Antibody variants against the MBD domain of eggless

The surface covered by this antibody Fv was a helix, with neighboring strand and loop residues, on the MBD domain of the Drosophila melanogaster histone-lysine N-methyltransferase eggless. All structures and binding outcomes described here came from computation, and none was measured.

Target sequence: LDSYSPLAKPLLSGWERLVMRQKTKKSVVYKGPCGKSLRSLAEVHRYLRATENVLNVDNFDFTPDLK

Starting design: VH: EVQLVESGGGLVQPGGSLRLSCAASGFTFSSNYMNWVRQAPGKGLEWVGEIEDEGTGYTTHYAESVKGRFTISRDDSKNSLYLQMNSLKTEDTAVYYCARFLDEFGDDPDDPENQDPWGQGTTVTVSS VL: DIVMTQTPLSLSVTPGQPASISCKSSQSIRLGKNSYVLNWVLQKPGQSPQRLIYESSNRLSGVPDRFSGSGSGTDFTLKISRVEAEDVGVYYCMQTYFLITFGQGTKLEIK

Predicted structure:
Amino acid sequence: LDSYSPLAKPLLSGWERLVMRQKTKKSVVYKGPCGKSLRSLAEVHRYLRATENVLNVDNFDFTPDLK
Amino acid sequence: EVQLVESGGGLVQPGGSLRLSCAASGFTFSSNYMNWVRQAPGKGLEWVGEIEDEGTGYTTHYAESVKGRFTISRDDSKNSLYLQMNSLKTEDTAVYYCARFLDEFGDDPDDPENQDPWGQGTTVTVSS
Amino acid sequence: DIVMTQTPLSLSVTPGQPASISCKSSQSIRLGKNSYVLNWVLQKPGQSPQRLIYESSNRLSGVPDRFSGSGSGTDFTLKISRVEAEDVGVYYCMQTYFLITFGQGTKLEIK
């Protein structure tokens, strides 16, 4: 990822982006430095609002094949 | 199993107060935002308010119609959600539900953390 | 606040026929490119509400595939391809983008 990319911000802030494999499907989970796991943009949205976070939903991508 | 059970409803006069409780079981209560929803007789659903979890500071949010009169609280050690209703009006007459509203669902429907429970409701009647 | 407007408010349907319910939000409830925090809730007679669809088109487990949700922007639709007797009740759209608000409800009856 380019360091200027919006998708790099969570990683630089200590988040982990995990690609999980279940049978024939891949899914994405973001794991925060606090241990919180987020499975969709909807969960991200609620978490970011609740924590008044400087990150935004554009910093997260739940497609398994991240470019 | 996953269960929410409301209690504390009853008959109260306008201007009075009432405290509702919701007992949760079968899921990790402390890591979930919790909501109150009400339904007036013959009417639709109306969101009352929400309380966040410990990780986000237990912040509360309210519908404009109840702001300043209703207070949501929780006790994670008792797996319980509360609604304190003050300065009650006849318009507050309703069945009150507690609920959690998951933002995402996993693949296993038998996992309690993938279920979207509502309680059975408790009836509040505000009448002279 | 986000106002959710449903049409129609009442439907009477012959069993086996399709039904369609519209929901319009007063402002965007979009996340990212293709995510909309729009839900459909059913309350059957004498029962507590239950969610059928989340994120505009995702069915919860156990919801029959004759139910489908779609929409984008501010316009959303719930379709039932073949109405059955067990589908009677009141259908609500519900947004969870900013706070939570419900549509007025659409009562589905069998004629």
């Amino acid at each position: 990822l380019d360091s200027y990319s919006p998708l790099a911000k969570p990683l630089l802030s200590g988040w982990e982006r995990l690609v999980m494999r279940q049978k024939t499907k891949k899914s994405v989970v973001y794991k925060g430095p606090c241990g919180k796991s987020l499975r969709s943009l909807a969960e991200v949205h609620r978490y970011l609002r609740a924590t008044e976070n400087v990150l935004n939903v554009d910093n997260f991508d739940f497609t398994p094949d991240l470019k | 199993e996953v269960q929410l059970v409301e209690s504390g409803g009853g008959l109260v006069q306008p201007g009075g107060s009432l405290r509702l409780s919701c007992a949760a079981s079968g899921f990790t209560f402390s890591s979930n935002y919790m909501n109150w929803v009400r339904q007036a007789p013959g009417k639709g659903l109306e969101w009352v308010g929400e309380i966040e979890d410990e990780g986000t500071g237990y912040t509360t949010h309210y519908a404009e119609s109840v702001k300043g009169r209703f207070t949501i609280s929780r006790d994670d050690s008792k797996n319980s959600l509360y609604l304190q209703m003050n300065s009650l009006k006849t318009e507050d007459t309703a069945v009150y539900y507690c609920a959690r509203f998951l933002d995402e669902f996993g693949d296993d429907p038998d996992d309690p953390e993938n279920q979207d429970p509502w309680g059975q409701g408790t009836t509040v009647t505000v009448s002279s | 606040d986000i106002v959710m407007t449903q049409t129609p408010l009442s439907l009477s349907v012959t069993p086996g026929q399709p039904a369609s319910i519209s929901c319009k939000s007063s402002q965007s409830i979009r996340l990212g490119k293709n995510s909309y925090v729009l839900n459909w809730v059913l309350q059957k007679p004498g029962q507590s509400p239950q969610r059928l669809i989340y994120e505009s088109s995702n069915r919860l487990s156990g919801v029959p595939d004759r139910f489908s949700g779609s929409g984008s922007g501010t316009d959303f639709t719930l379709k039932i391809s073949r109405v059955e007797a067990e589908d009677v009740g009141v259908y609500y759209c519900m947004q969870t983008y900013f706070l939570i608000t419900f549509g007025q409800g659409t009562k589905l009856e069998i004629k």

Binder residues are marked HC (heavy chain) or LC (light chain), and unmarked residues belong to the target. Numbering is sequential along each chain and follows no antibody scheme.

In the starting model, HC Glu50 and HC Asp103 formed salt bridges with Arg46 on the helix, and HC Asp53 paired with Lys36 on a strand. The light chain lay against Leu41, Ala42, His45 and Arg49.

Carrying tyrosine in place of LC Val37 and glycine in place of LC Glu55, the first variant was predicted to bind less well than the start. The valine, in CDR-L1, had rested on Ala42, while the glutamate, in CDR-L2, had only grazed Ser40 and Ala42. The variant could not be placed reliably on the target. Tyrosine may have been too bulky for the space beside Ala42, but neither mutation was tested alone. Both were dropped.

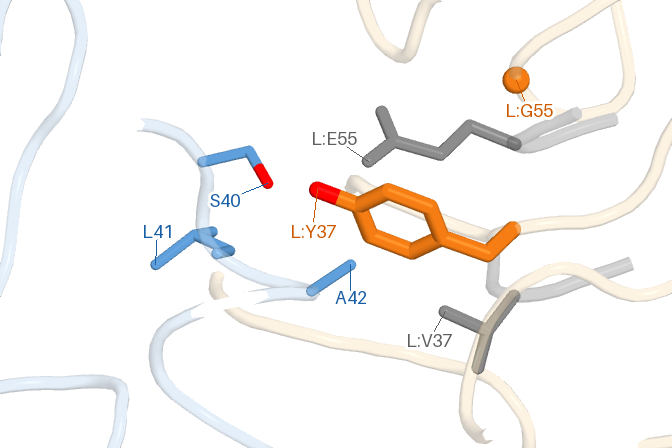
Tyrosine in place of LC Val37 and glycine in place of LC Glu55, with old side chains gray, new ones orange, and target Ser40, Leu41 and Ala42 blue. Only one of the repeated predictions is pictured each time, with dashes for its possible hydrogen bonds; some don't hold up in repeat predictions, and the text doesn't count them.

Following the introduction of leucine in place of HC Gly55 and tyrosine in place of HC Glu104, the binder was expected to hold the target more tightly than the start did. The glycine in CDR-H2 had made no lasting contact, whereas leucine lay against Lys36, whose long hydrocarbon stem suits a nonpolar neighbor. In CDR-H3, tyrosine covered Arg39, Ser40 and Glu43 as glutamate had. It gave up hydrogen bonds to Arg39 and Ser40, but HC Asp103 gained a backbone hydrogen bond with Ser40. The credit could not be divided, and both mutations were carried forward.

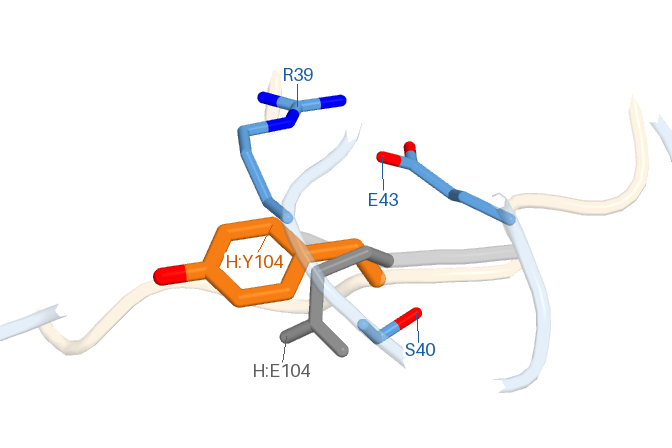
Tyrosine in place of HC Glu104, with target Arg39, Ser40 and Glu43.

Relative to the best design so far, aspartate in place of HC Leu55 and leucine in place of LC Val37 seemed to leave predicted complex formation unaffected. Aspartate stayed against Lys36 and added a salt bridge to it. The light-chain leucine reached His45, where valine had by now only brushed Ala42. Elsewhere, HC Glu50 lost its salt bridge with Arg46 and HC Tyr104 left Ser40, so gains and losses may have cancelled. Neither mutation was kept.

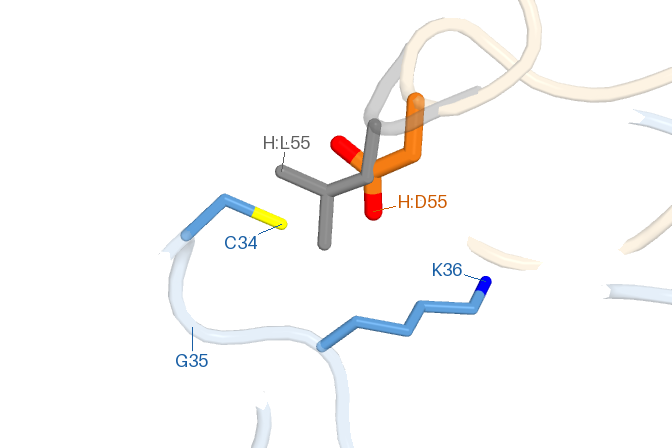
Aspartate in place of HC Leu55, with target Cys34, Gly35 and Lys36.

Aspartate in place of HC Leu55, together with glycine in place of HC Tyr104, amounted to a large downgrade in predicted binding. The mutations removed the leucine on Lys36 and the ring spanning Arg39, Ser40 and Glu43, and no trustworthy model of the complex emerged. Since the aspartate had just been tolerated, the missing ring or a looser CDR-H3 was a plausible cause, at least in this combination. The best design so far stood.

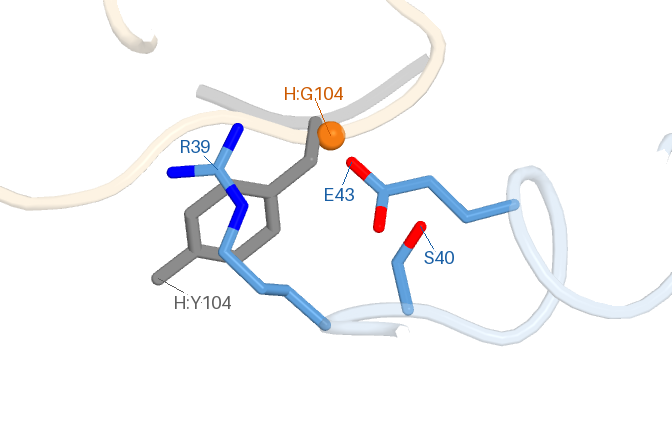
Glycine in place of HC Tyr104, with target Arg39, Ser40 and Glu43.

With leucine in place of LC Tyr97 and asparagine in place of LC Phe98, computed binding was about the same as for the best design so far. In CDR-L3, leucine preserved both the packing on His45 and the backbone hydrogen bond with it, so neither seemed to need an aromatic ring. Asparagine exchanged the phenylalanine's packing against Arg49 for a hydrogen bond, a natural pairing of amide and guanidinium. The variant was set aside.

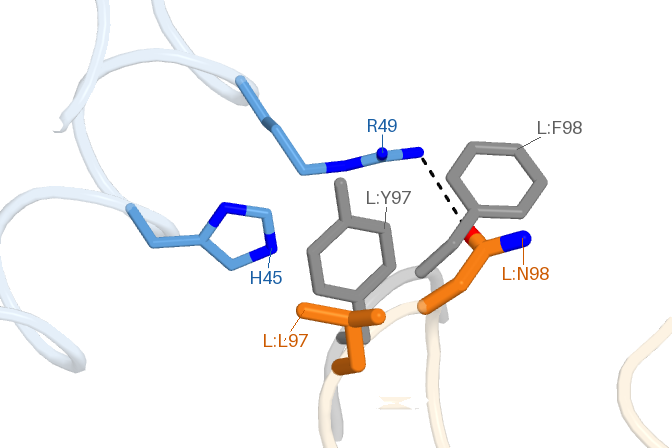
Leucine in place of LC Tyr97 and asparagine in place of LC Phe98, with target His45 and Arg49.

The variant with glycine in place of both HC Tyr104 and LC Phe98 was predicted to keep the affinity of the best design so far. The heavy-chain glycine replaced ring packing with backbone hydrogen bonds to Arg39 and Glu43, while the light-chain glycine hardly reached Arg49. Other heavy-chain contacts formed at Cys34, Lys36 and Ala50 and broke at Lys25, Ser40 and Tyr47. This rearrangement may have compensated for the lost rings, or one mutation may have offset the other. The pair was not retained.

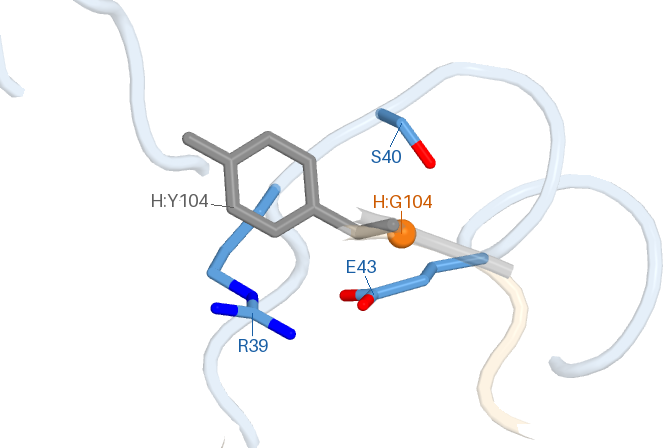
Glycine in place of HC Tyr104, beside target Arg39, Ser40 and Glu43.

Carrying histidine in place of HC Glu52 and serine in place of LC Gly32, the binder was greatly improved in modelled binding over the best design so far. The glutamate in CDR-H2 had touched only Ala50, but histidine lay against Arg46 as well, and a flat imidazole can pack well on an arginine. HC Thr59 gained a hydrogen bond to the Ala50 backbone, HC Tyr33 reached Lys36 and HC Leu55 reached Cys34, although HC Tyr104 left Ser40. The serine, like the glycine before it, merely skimmed the target near Leu41, which made histidine the likelier contributor. Both mutations were carried forward.

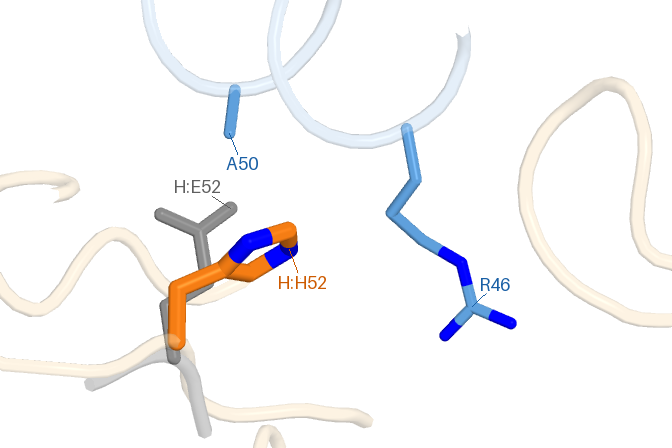
Histidine in place of HC Glu52, with target Arg46 and Ala50.

After receiving aspartate in place of LC Tyr97, the binder was expected to bind about as tightly as the best design so far. Aspartate kept the packing and backbone hydrogen bond at His45, added another hydrogen bond there, and formed a salt bridge with Arg49. LC Arg30 also paired with Asp58, while HC Thr59 lost its bond to Ala50. That loss, or the cost of stripping water from charged groups, may have absorbed the benefit. The tyrosine stayed.

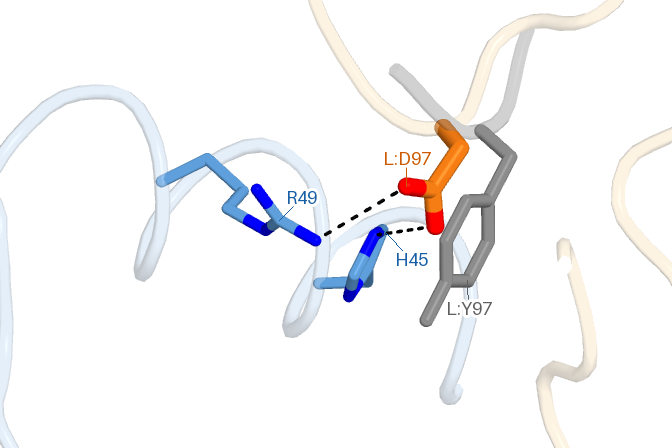
Aspartate in place of LC Tyr97, with target His45 and Arg49.

Compared with the best design so far, valine in place of HC Thr56 and glycine in place of HC Tyr104 appeared to leave computed complex formation unchanged. Threonine had rested on Tyr47 alone, and the more hydrophobic valine also met Lys36 and Ala50. Glycine lost the tyrosine's hold on Arg39 and Glu43, but HC Tyr33 and LC Thr96 gained hydrogen bonds with Arg46. Better contact along the helix may have balanced the loss in CDR-H3. Neither mutation was adopted.

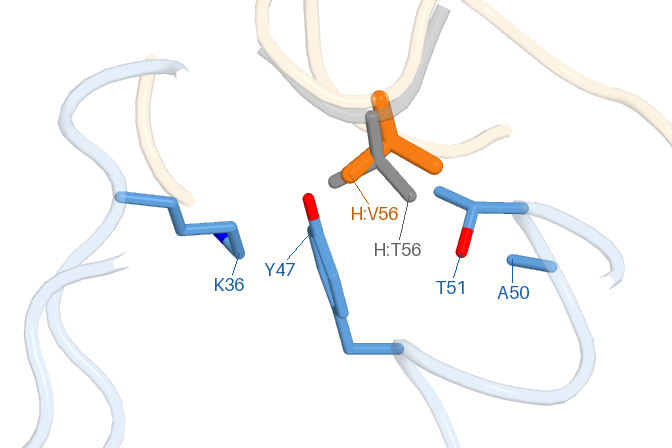
Valine in place of HC Thr56, with target Lys36, Tyr47, Ala50 and Thr51.

Tryptophan in place of HC Tyr104 counted as a neutral mutation for predicted binding. The larger ring covered Arg39 and Glu43 as before and extended to Ser40, while HC Asp107 lost its salt bridge with Lys25. Extra aromatic surface apparently offered no net advantage here, and tyrosine was retained.

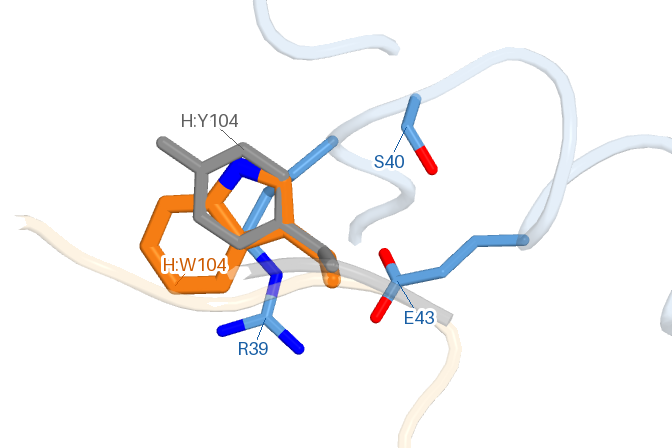
Tryptophan in place of HC Tyr104, with target Arg39, Ser40 and Glu43.

With glycine in place of HC Tyr104 and leucine in place of LC Tyr97, modelled binding was far weaker than for the best design so far. Leucine again preserved the His45 contacts. Glycine gave up the packing on Arg39 and Glu43, and HC Asp103 lost its backbone hydrogen bond with Ser40. Similar losses had been tolerated alongside HC Val56, so the contacts did not explain the size of the drop. The cost of this glycine seemed to depend on the accompanying mutation. The variant was discarded.

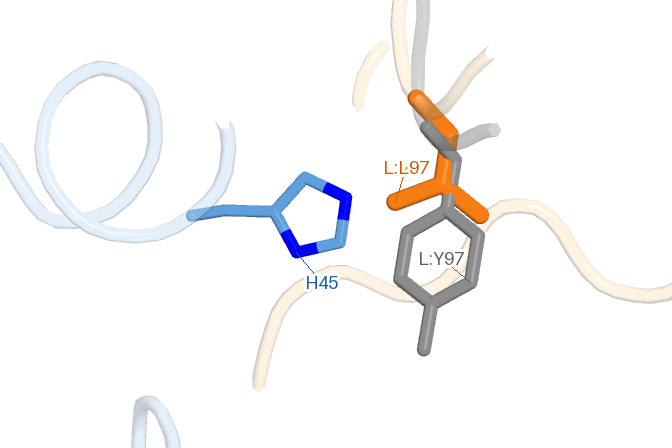
Leucine in place of LC Tyr97, with target His45.

The variant with glutamate in place of HC His52 was predicted to lose affinity. This reversion kept the contact with Ala50 but lost the one with Arg46, along with the hydrogen bond from HC Thr59 to Ala50. Because LC Ser32 was still present, the comparison isolated a contribution from histidine. A ring against Arg46 seemed to serve better here than another negative charge, and histidine stayed.

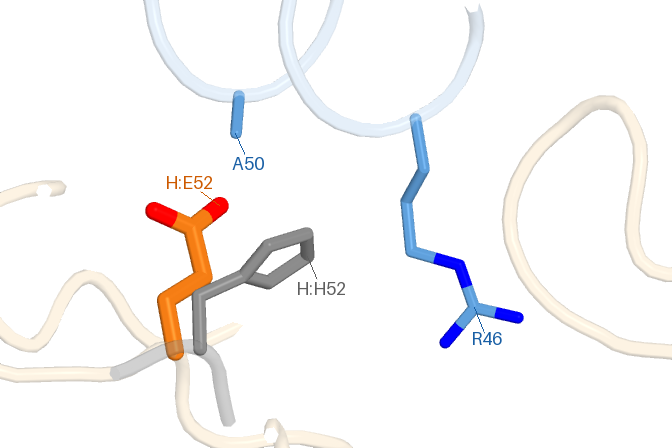
Glutamate in place of HC His52, with target Arg46 and Ala50.

Carrying tryptophan in place of HC Tyr33 and lysine in place of HC Thr59, the binder was impaired in computed binding relative to the best design so far. In CDR-H1, tryptophan remained on Arg46 but traded Lys36 for Tyr47 and Ala50. Lysine lost the threonine's packing and hydrogen bond at Ala50 and made only glancing contact there and at Thr51. The lost bond, the added positive charge near a basic surface, or the bulkier ring could each have been responsible. Both mutations were dropped.

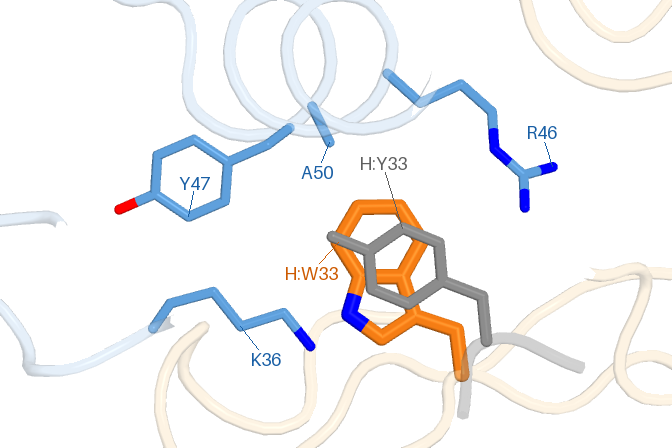
Tryptophan in place of HC Tyr33, with target Lys36, Arg46, Tyr47 and Ala50.

Following the introduction of glutamine in place of HC Asp53, the binder was expected to bind less tightly. Aspartate had formed a salt bridge with Lys36, which the neutral amide scarcely contacted. Nearby, HC Leu55 came off Cys34 and HC Thr59 lost its bond to Ala50, suggesting that the charge pair also helped to seat CDR-H2. The aspartate was kept.

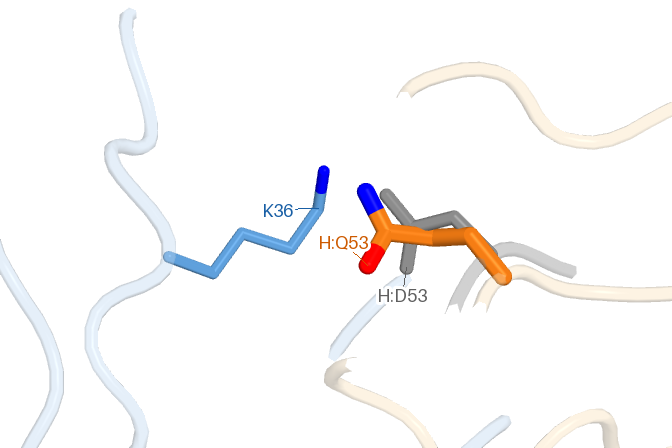
Glutamine in place of HC Asp53, with target Lys36.

Relative to the best design so far, glutamate in place of HC Tyr104 and glutamine in place of LC Phe98 seemed to make little difference to predicted complex formation. Glutamate lay across Arg39, Ser40 and Glu43 and restored its original hydrogen bonds, while HC Asp103 lost its own with Ser40. Glutamine stayed against Arg49 and added a hydrogen bond. Long polar side chains could apparently stand in for the two rings, but neither was carried forward.

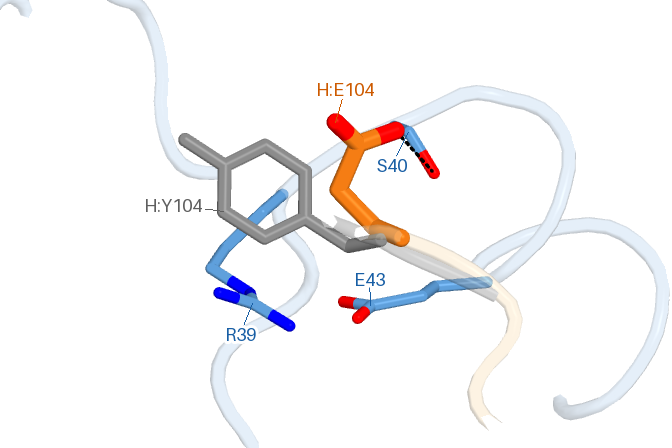
Glutamate in place of HC Tyr104, with target Arg39, Ser40 and Glu43.

Glycine in place of LC Phe98, on its own, was an upgrade to predicted binding. Most of the contact with Arg49 disappeared and HC Tyr33 left Lys36, but Arg46 gained a hydrogen bond with HC Tyr33 and a backbone hydrogen bond with LC Thr96. Removing the ring may have let CDR-L3 settle around Arg46. This benefit might also have masked a cost of HC Gly104 when the two were paired earlier. The mutation was kept.

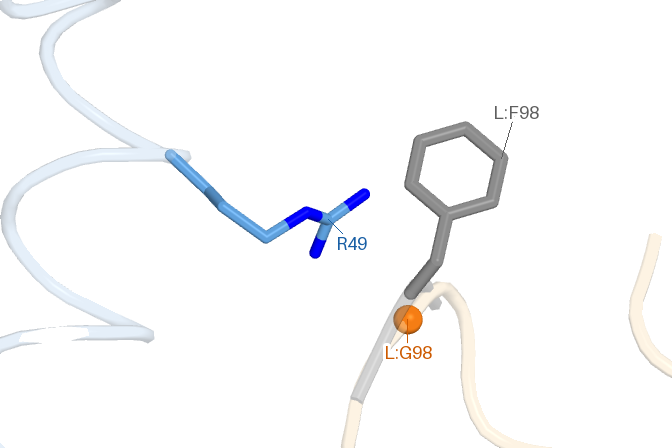
Glycine in place of LC Phe98, with target Arg49.

That variant was the best overall, with a confidently modelled interface and far better predicted binding than the start. Its accumulated mutations were HC His52, HC Leu55, HC Tyr104, LC Ser32 and LC Gly98.

Final design: VH: EVQLVESGGGLVQPGGSLRLSCAASGFTFSSNYMNWVRQAPGKGLEWVGEIHDELTGYTTHYAESVKGRFTISRDDSKNSLYLQMNSLKTEDTAVYYCARFLDYFGDDPDDPENQDPWGQGTTVTVSS VL: DIVMTQTPLSLSVTPGQPASISCKSSQSIRLSKNSYVLNWVLQKPGQSPQRLIYESSNRLSGVPDRFSGSGSGTDFTLKISRVEAEDVGVYYCMQTYGLITFGQGTKLEIK

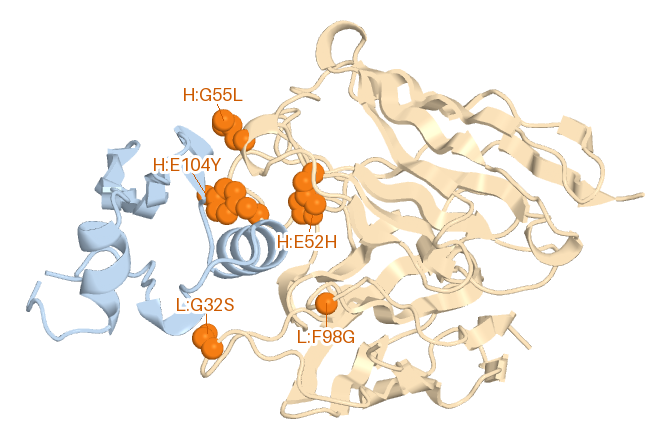
The whole final complex, with the target pale blue, the binder pale orange and side chains that differ from the start as orange spheres.

Taken together, the predictions favored a binder that surrounded Arg46 with an acid at HC 103, a tyrosine at HC 33, a histidine at HC 52 and a backbone hydrogen bond at LC 96. They also favored an acid at HC 53 for Lys36, and the best design kept a threonine at HC 59 bonded to the Ala50 backbone. Leucine at HC 55 covered Cys34 and Lys36, while LC Leu31, never varied, covered Leu41, Ala42 and His45. LC 97 held His45 with aromatic, aliphatic or acidic side chains, HC 104 accepted tyrosine, tryptophan or glutamate, and LC 98 did better with glycine than with phenylalanine.

The predictions argued against neutralizing HC 53 or returning glutamate to HC 52. Glycine at HC 104 was a risk, tolerated in two pairings and very costly in two others. Tryptophan at HC 33 with lysine at HC 59, and tyrosine at LC 37 with glycine at LC 55, were also disfavored, though they were tested only as pairs.